Engineer: The target is a bacterial DUF5615 family PIN-like protein.

Target sequence: MNFLADESCDFEVVRILRVAGHDVTSIAEVSPRLPDRSVIELAVRRKMILLTEDKDFGQLVYAGASPSGTVILLRFPANARAALPAAVTDLITQKGSELSGCFAVVQPGRVRITRMPGSSGRD

Starting nanobody, numbered sequentially: QVQLVESGGGLVQPGGSLRLSCAASGFSISGITIAWFRQAPGKEREGVSWLNVKSGSTTYVDSVKDRFTISRHNANNTVYLQMNMLKPEDTAIYYCAALLVPRDPYDEDAYDYWGQGTQVTVSS

Computed backbone of the complex, before any changes:
Amino acid sequence: MNFLADESCDFEVVRILRVAGHDVTSIAEVSPRLPDRSVIELAVRRKMILLTEDKDFGQLVYAGASPSGTVILLRFPANARAALPAAVTDLITQKGSELSGCFAVVQPGRVRITRMPGSSGRD
Amino acid sequence: QVQLVESGGGLVQPGGSLRLSCAASGFSISGITIAWFRQAPGKEREGVSWLNVKSGSTTYVDSVKDRFTISRHNANNTVYLQMNMLKPEDTAIYYCAALLVPRDPYDEDAYDYWGQGTQVTVSS
């Protein structure tokens, strides 16, 4: 699968997804300070799954939704950080093919998946 | 706003030199590939030179090898194309482009951002 991690995304998530054989582009590595709207636009244009821990960034994507956009918002408090990488890999393994056009919120022990506004089907 | 701006084009006689600049604003080029493409009148756009900014690795199309040098100046988020021993067949609009998502750098459709171009004319 093809992921775009914004600057807020814990790099351990980037690392474990790469170990699992996924293509992960990290904004922190390739182009620090790329504006949030440009990160979103890039992810949509290149059909990448956007990984973020920034709730405000996730809200921006949801409110300005592209029907083809796919977002994973990671909400892990400091005392649950150890569970974060496994939660991401479990989501991808179990539901990766179902994420297209969806907004997924991942928390300790919880995953909530909703379709992006305006999305009407698979593509 | 994310932008690439080319400059340094112009009219030059055969055998002359020009230095093109590609200045990036609104994003960092530090971890990406920057490339120069050119489009001659009536022809398709073609790749000229590629720089992996992080590694410093450079590549050139054979027709410009040993005449053109691509480089980066670290302090100003800018890439240069030094063009020496210019020939009439080098006449084209020169574009810089940025590859943020790692993909085939020789495929122009892989590039995420493009400048508007600068004209280079090599004529007597």

Analyst: All structures and binding effects here come from computation rather than measurement.

Engineer: The first variant is S30G+Y113N. The binder's S30, in CDR1, grazes target V30 and P32, while its Y113, in CDR3, brushes target L34, S38 and R45. What happens?

Analyst: It ranks far worse than the starting design, our reference, and cannot be placed reliably on the target. Glycine may loosen CDR1, and asparagine gives up an aromatic surface, but their effects cannot be separated.

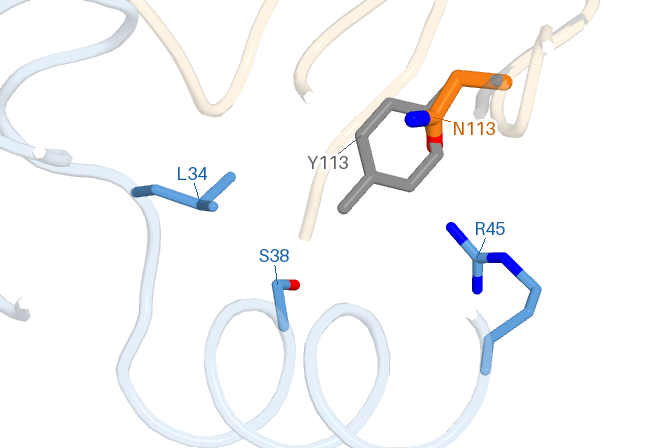
Y113N overlaid on the reference pose near L34, S38 and R45, with the old side chain gray, the new one orange and target residues blue. These views use one predicted model apiece and draw its polar contacts as dashes; the text goes by what most predictions agree on, which may be fewer bonds.

Engineer: What about I29S+P102S? Binder I29 lightly contacts target V30, and binder P102 skims target T25.

Analyst: Predicted affinity decreases sharply, and the binding mode becomes uncertain. Such faint contacts hardly explain that; perhaps isoleucine's bulk or proline's rigidity supports a loop's shape.

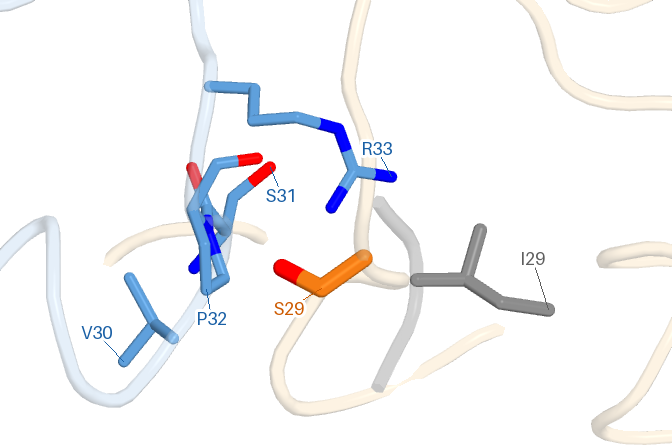
I29S overlaid on the reference pose near target V30, S31, P32 and R33.

Engineer: G26L+S30I+I32T is all in CDR1. G26 grazes target R33, L34 and P35, S30 grazes target V30 and P32, and I32 rests against that same valine.

Analyst: This ranks far better and becomes the reference. Binder I30 now sits against target P32, while L26 stays peripheral and T32 only brushes target V30. In CDR3, L100 loses contact with target L42. Isoleucine against a proline ring is a plausible hydrophobic gain, though no substitution is isolated.

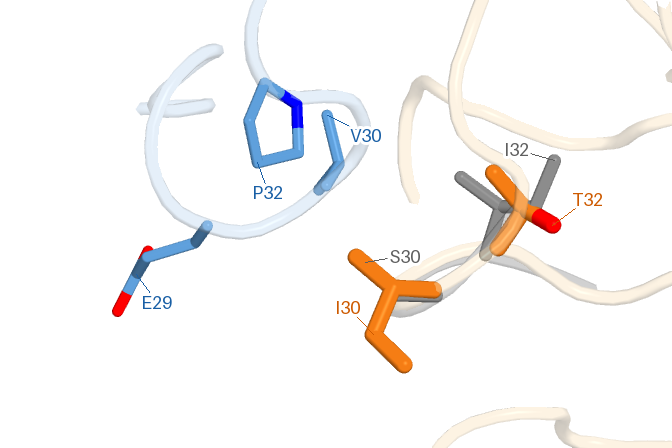
S30I and I32T beside target E29, V30 and P32.

Engineer: Then I30M+D112Q+Y113L? Binder I30 has that proline contact, and Y113 skims target L34, S38, E41, L42 and R45. Binder D112 leans on L42, hydrogen-bonds to R45 through a backbone contact, and forms salt bridges with R45 and R46.

Analyst: The variant ranks far worse, with no dependable complex. Neutral glutamine cannot form salt bridges, which is a likely cost, though the other substitutions may contribute.

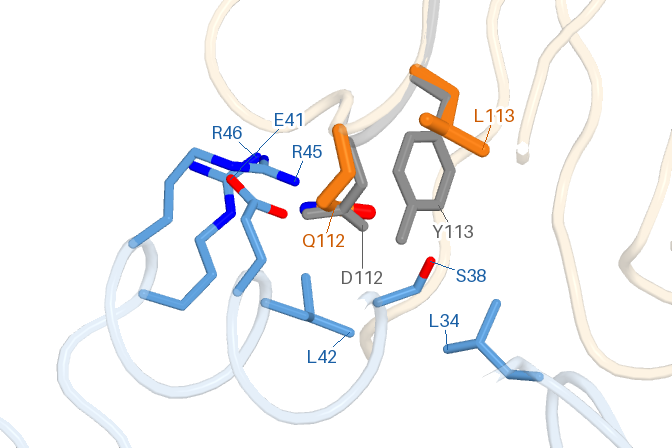
D112Q and Y113L overlaid on the reference pose near target L34, L42, R45 and R46.

Engineer: Consider S28N+D109E+D112T. Binder S28 lies against target S31 with a backbone hydrogen bond, D109 has a backbone hydrogen bond with target R46, and D112 pairs with both arginines.

Analyst: There is a large decrease in predicted affinity, and the docking is unresolved. Threonine removes the charge at 112, and asparagine may crowd the close approach to S31.

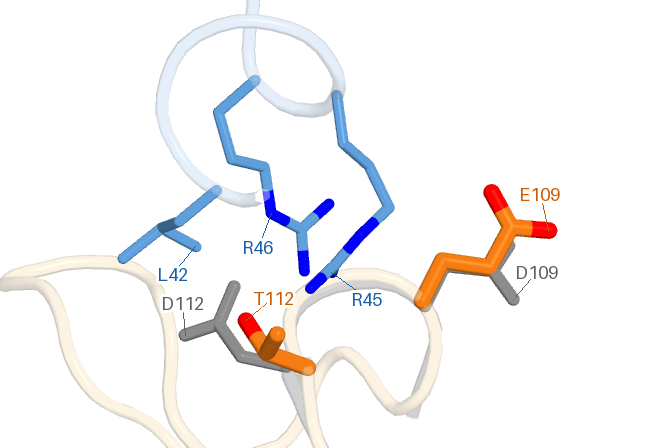
D112T and D109E overlaid on the reference pose near target L42, R45 and R46.

Engineer: How does F27Y+L100A+V101I fare? Binder F27 rests on target L34, L100 on target S31, and V101 on target L42 and M48.

Analyst: It ranks far worse, and its position on the target is unclear. Tyrosine adds a hydroxyl near a hydrophobic partner, alanine removes most of a side chain, and isoleucine adds bulk. This variant alone cannot say which matters.

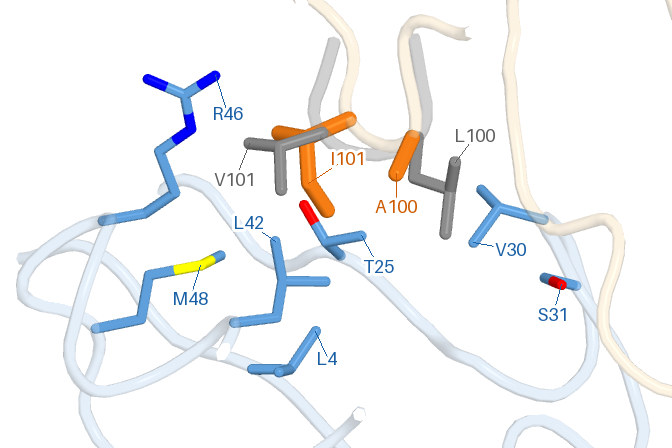
V101I and L100A overlaid on the reference pose near target T25, S31, L42 and M48.

Engineer: And F27H+L100S+P102F? In the reference, these binder residues sit against target L34, S31 and T25, respectively.

Analyst: Predicted affinity decreases steeply, leaving no trustworthy geometry. As in the previous variant, 27 becomes more polar and 100 smaller, suggesting that at least one needs its hydrophobic side chain. Losing proline could also reshape CDR3.

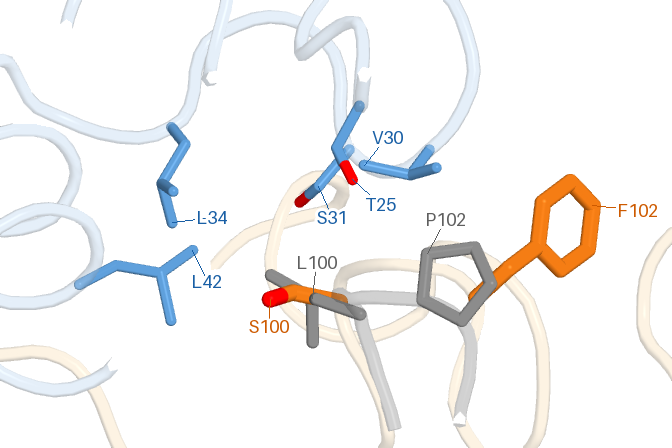
L100S and P102F overlaid on the reference pose near target T25, S31, L34 and L42.

Engineer: Take L26I+Y111E+D112I. Binder L26 brushes target R33 through P35, Y111 has a backbone hydrogen bond with target R46, and D112 makes its salt bridges.

Analyst: Against the reference it ranks far worse, without a settled binding mode. An acid at 111 evidently does not rescue this combination, perhaps because the arginines need that charge positioned at 112.

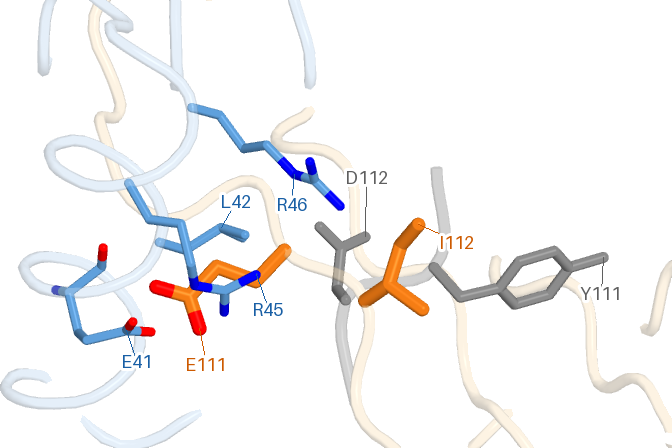
D112I and Y111E overlaid on the reference pose near target E41, L42, R45 and R46.

Engineer: Y111F+D112S alters the same neighbors, the tyrosine bonded to target R46 and the aspartate paired with R45 and R46.

Analyst: Predicted affinity decreases greatly, and the interface cannot be resolved. Phenylalanine keeps the ring and backbone, so suspicion falls more on serine, which can hydrogen-bond but has no charge.

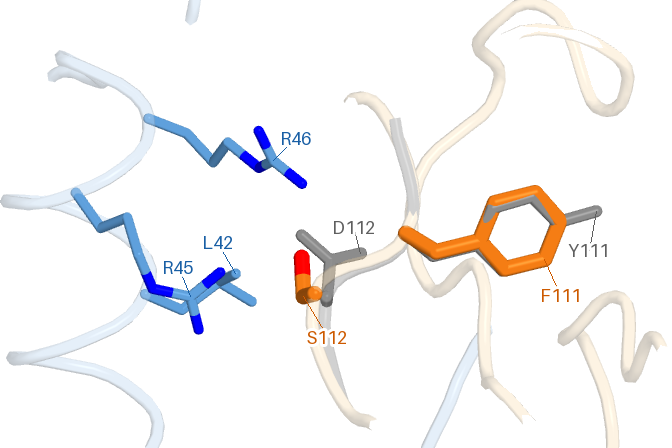
D112S and Y111F overlaid on the reference pose near target L42, R45 and R46.

Engineer: What of I29W+Y111Q+Y113V? Binder I29 grazes target V30, Y111 bonds with target R46, and Y113 skims the surface from L34 to R45.

Analyst: It ranks far worse and finds no convincing placement, even with D112 intact. Tryptophan may be too large for CDR1, or the tyrosine rings may help organize CDR3.

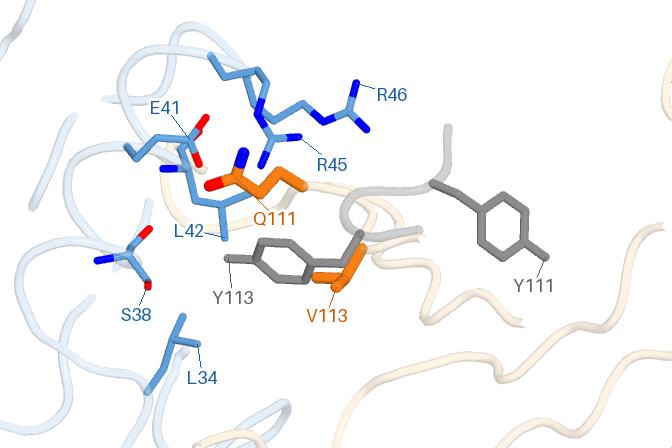
Y113V and Y111Q overlaid on the reference pose near target L34, L42, R45 and R46.

Engineer: Now G31R+Y113H. Binder G31 makes a backbone-to-backbone hydrogen bond with target V30, and Y113 has its light contacts around L34 and R45.

Analyst: The result is a large decrease in predicted affinity and an uncertain pose. Glycine lets backbones approach closely, which arginine may prevent. Histidine's smaller, more polar ring could also be responsible.

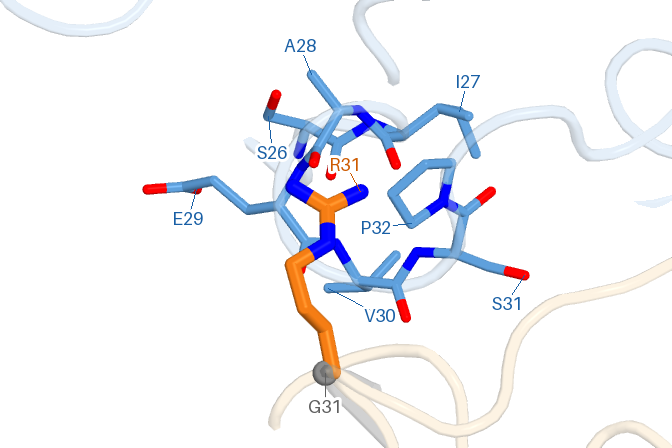
G31R overlaid on the reference pose near target E29, V30, S31 and P32.

Engineer: How about T32S+D109E? Binder T32 just reaches target V30, and D109 has its backbone hydrogen bond with target R46.

Analyst: This one ranks worse. S32 still grazes V30, but E109 loses the hydrogen bond and only brushes R46. The longer acid may shift the loop despite keeping its charge, although losing threonine's methyl group could matter too.

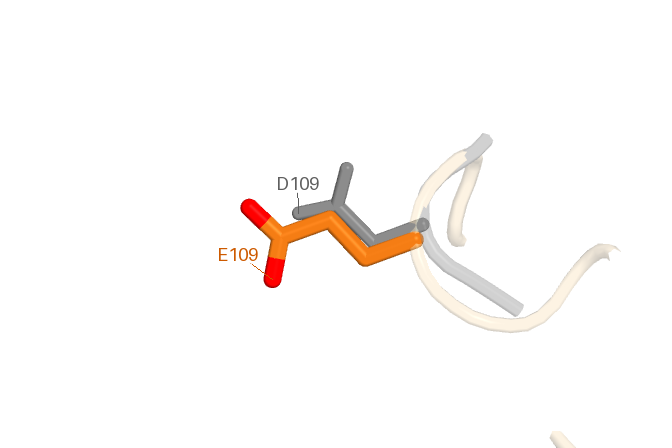
D109E, with no target residue near enough to be drawn.

Engineer: Try L26E+G31V+T32K. Binder L26 skims target R33 through P35, G31 bonds to target V30's backbone, and T32 grazes that valine.

Analyst: Predicted affinity decreases heavily, with no reliable arrangement of the partners. Branched valine may obstruct the backbone approach, as suspected for arginine, and the new charges may suit the nearby nonpolar surfaces poorly.

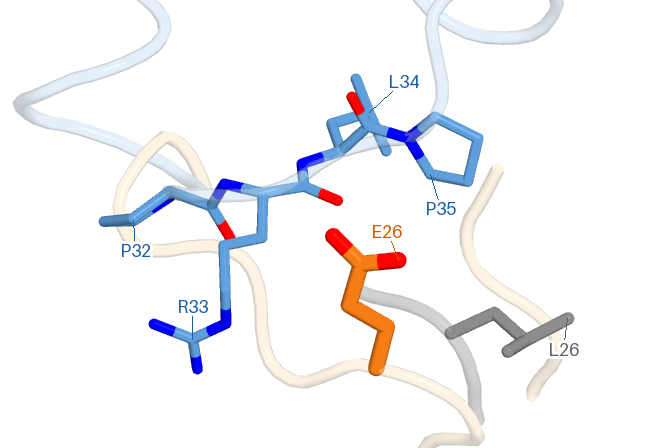
L26E overlaid on the reference pose near target P32, R33, L34 and P35.

Engineer: And Y111M+D112T, replacing the binder's tyrosine bonded to target R46 and its salt-bridging aspartate?

Analyst: It ranks far worse, and the modelled complex is doubtful. Every replacement of D112 so far removes its charge and accompanies a large loss. That suggests the charge matters, though D112 never changes alone.

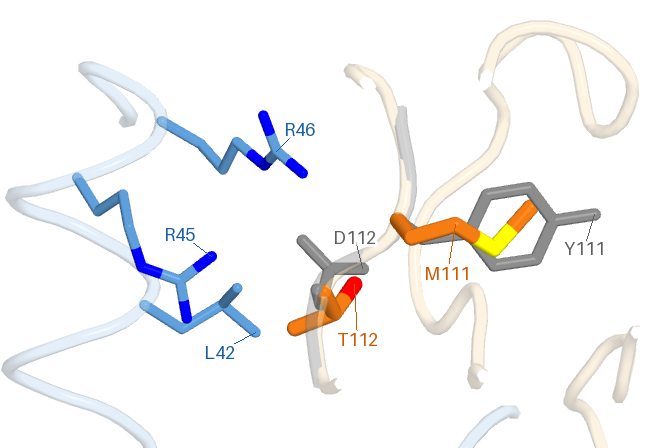
D112T and Y111M overlaid on the reference pose near target L42, R45 and R46.

Engineer: What does L99M+V101I do? Binder L99 has no persistent target contact, while V101 lies against target L42 and M48.

Analyst: Predicted affinity increases, and this becomes the reference. Binder I101 keeps those partners and also reaches target T25, while L100 regains target L42. Isoleucine's extra carbon probably fills the patch better, although M99, still without a steady contact, could help indirectly. The earlier loss with F27Y+L100A+V101I therefore more likely comes from the other two substitutions.

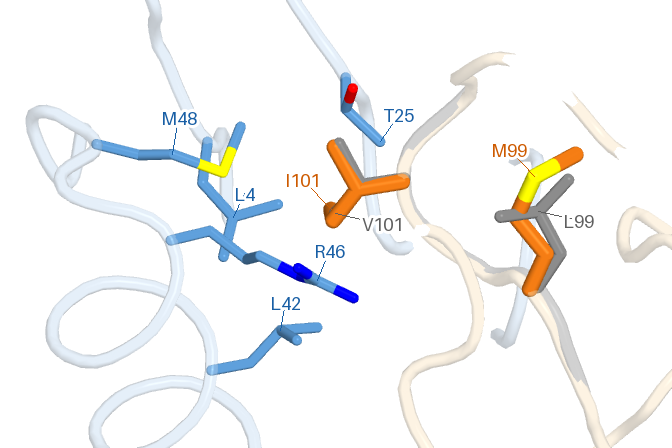
V101I and L99M, with target L4, T25, L42, R46 and M48.

Engineer: Which design is best overall?

Analyst: This last one, carrying G26L+S30I+I32T+L99M+V101I. It ranks far better than the start, and its interface is predicted with confidence.

Final sequence: QVQLVESGGGLVQPGGSLRLSCAASLFSIIGTTIAWFRQAPGKEREGVSWLNVKSGSTTYVDSVKDRFTISRHNANNTVYLQMNMLKPEDTAIYYCAAMLIPRDPYDEDAYDYWGQGTQVTVSS

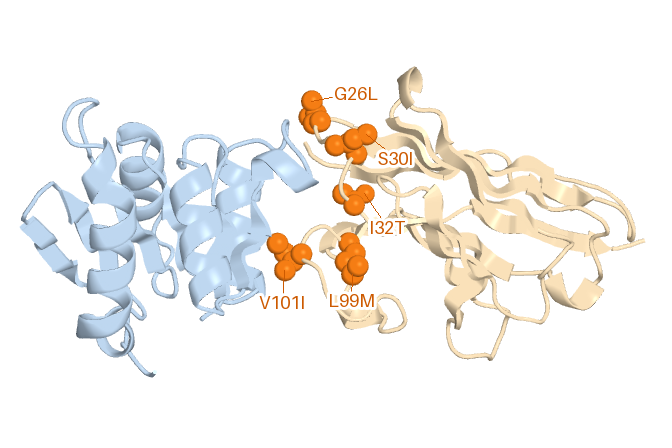
The final complex, with the target pale blue, the binder pale orange and side chains that differ from the start as orange spheres.

Engineer: So what does this target want from a binder?

Analyst: The predictions favor hydrophobic side chains along the target's loop from S31 to P35: binder I30 on P32, F27 and Y113 on L34, and framework V2 on P35. Small residues accompany the close hydrogen bonds, binder S28 with target S31 and binder G31 with target V30.

In CDR3, they favor sizeable aliphatic residues, with L100 against target S31, L34 and L42, and I101 against T25, L42 and M48. Binder D109, A110 and Y111 make backbone hydrogen bonds with target R46. Position 112 appears to need aspartate, which in the final design rests on L42, hydrogen-bonds with R45 and keeps its salt bridge to R46.

The predictions argue against neutralizing binder 112, enlarging 31, shrinking 100, making 27 more polar or lengthening the acid at 109. Even lightly touching residues such as I29 and Y113 deserve caution. Because every variant combines substitutions, each of these preferences remains an inference.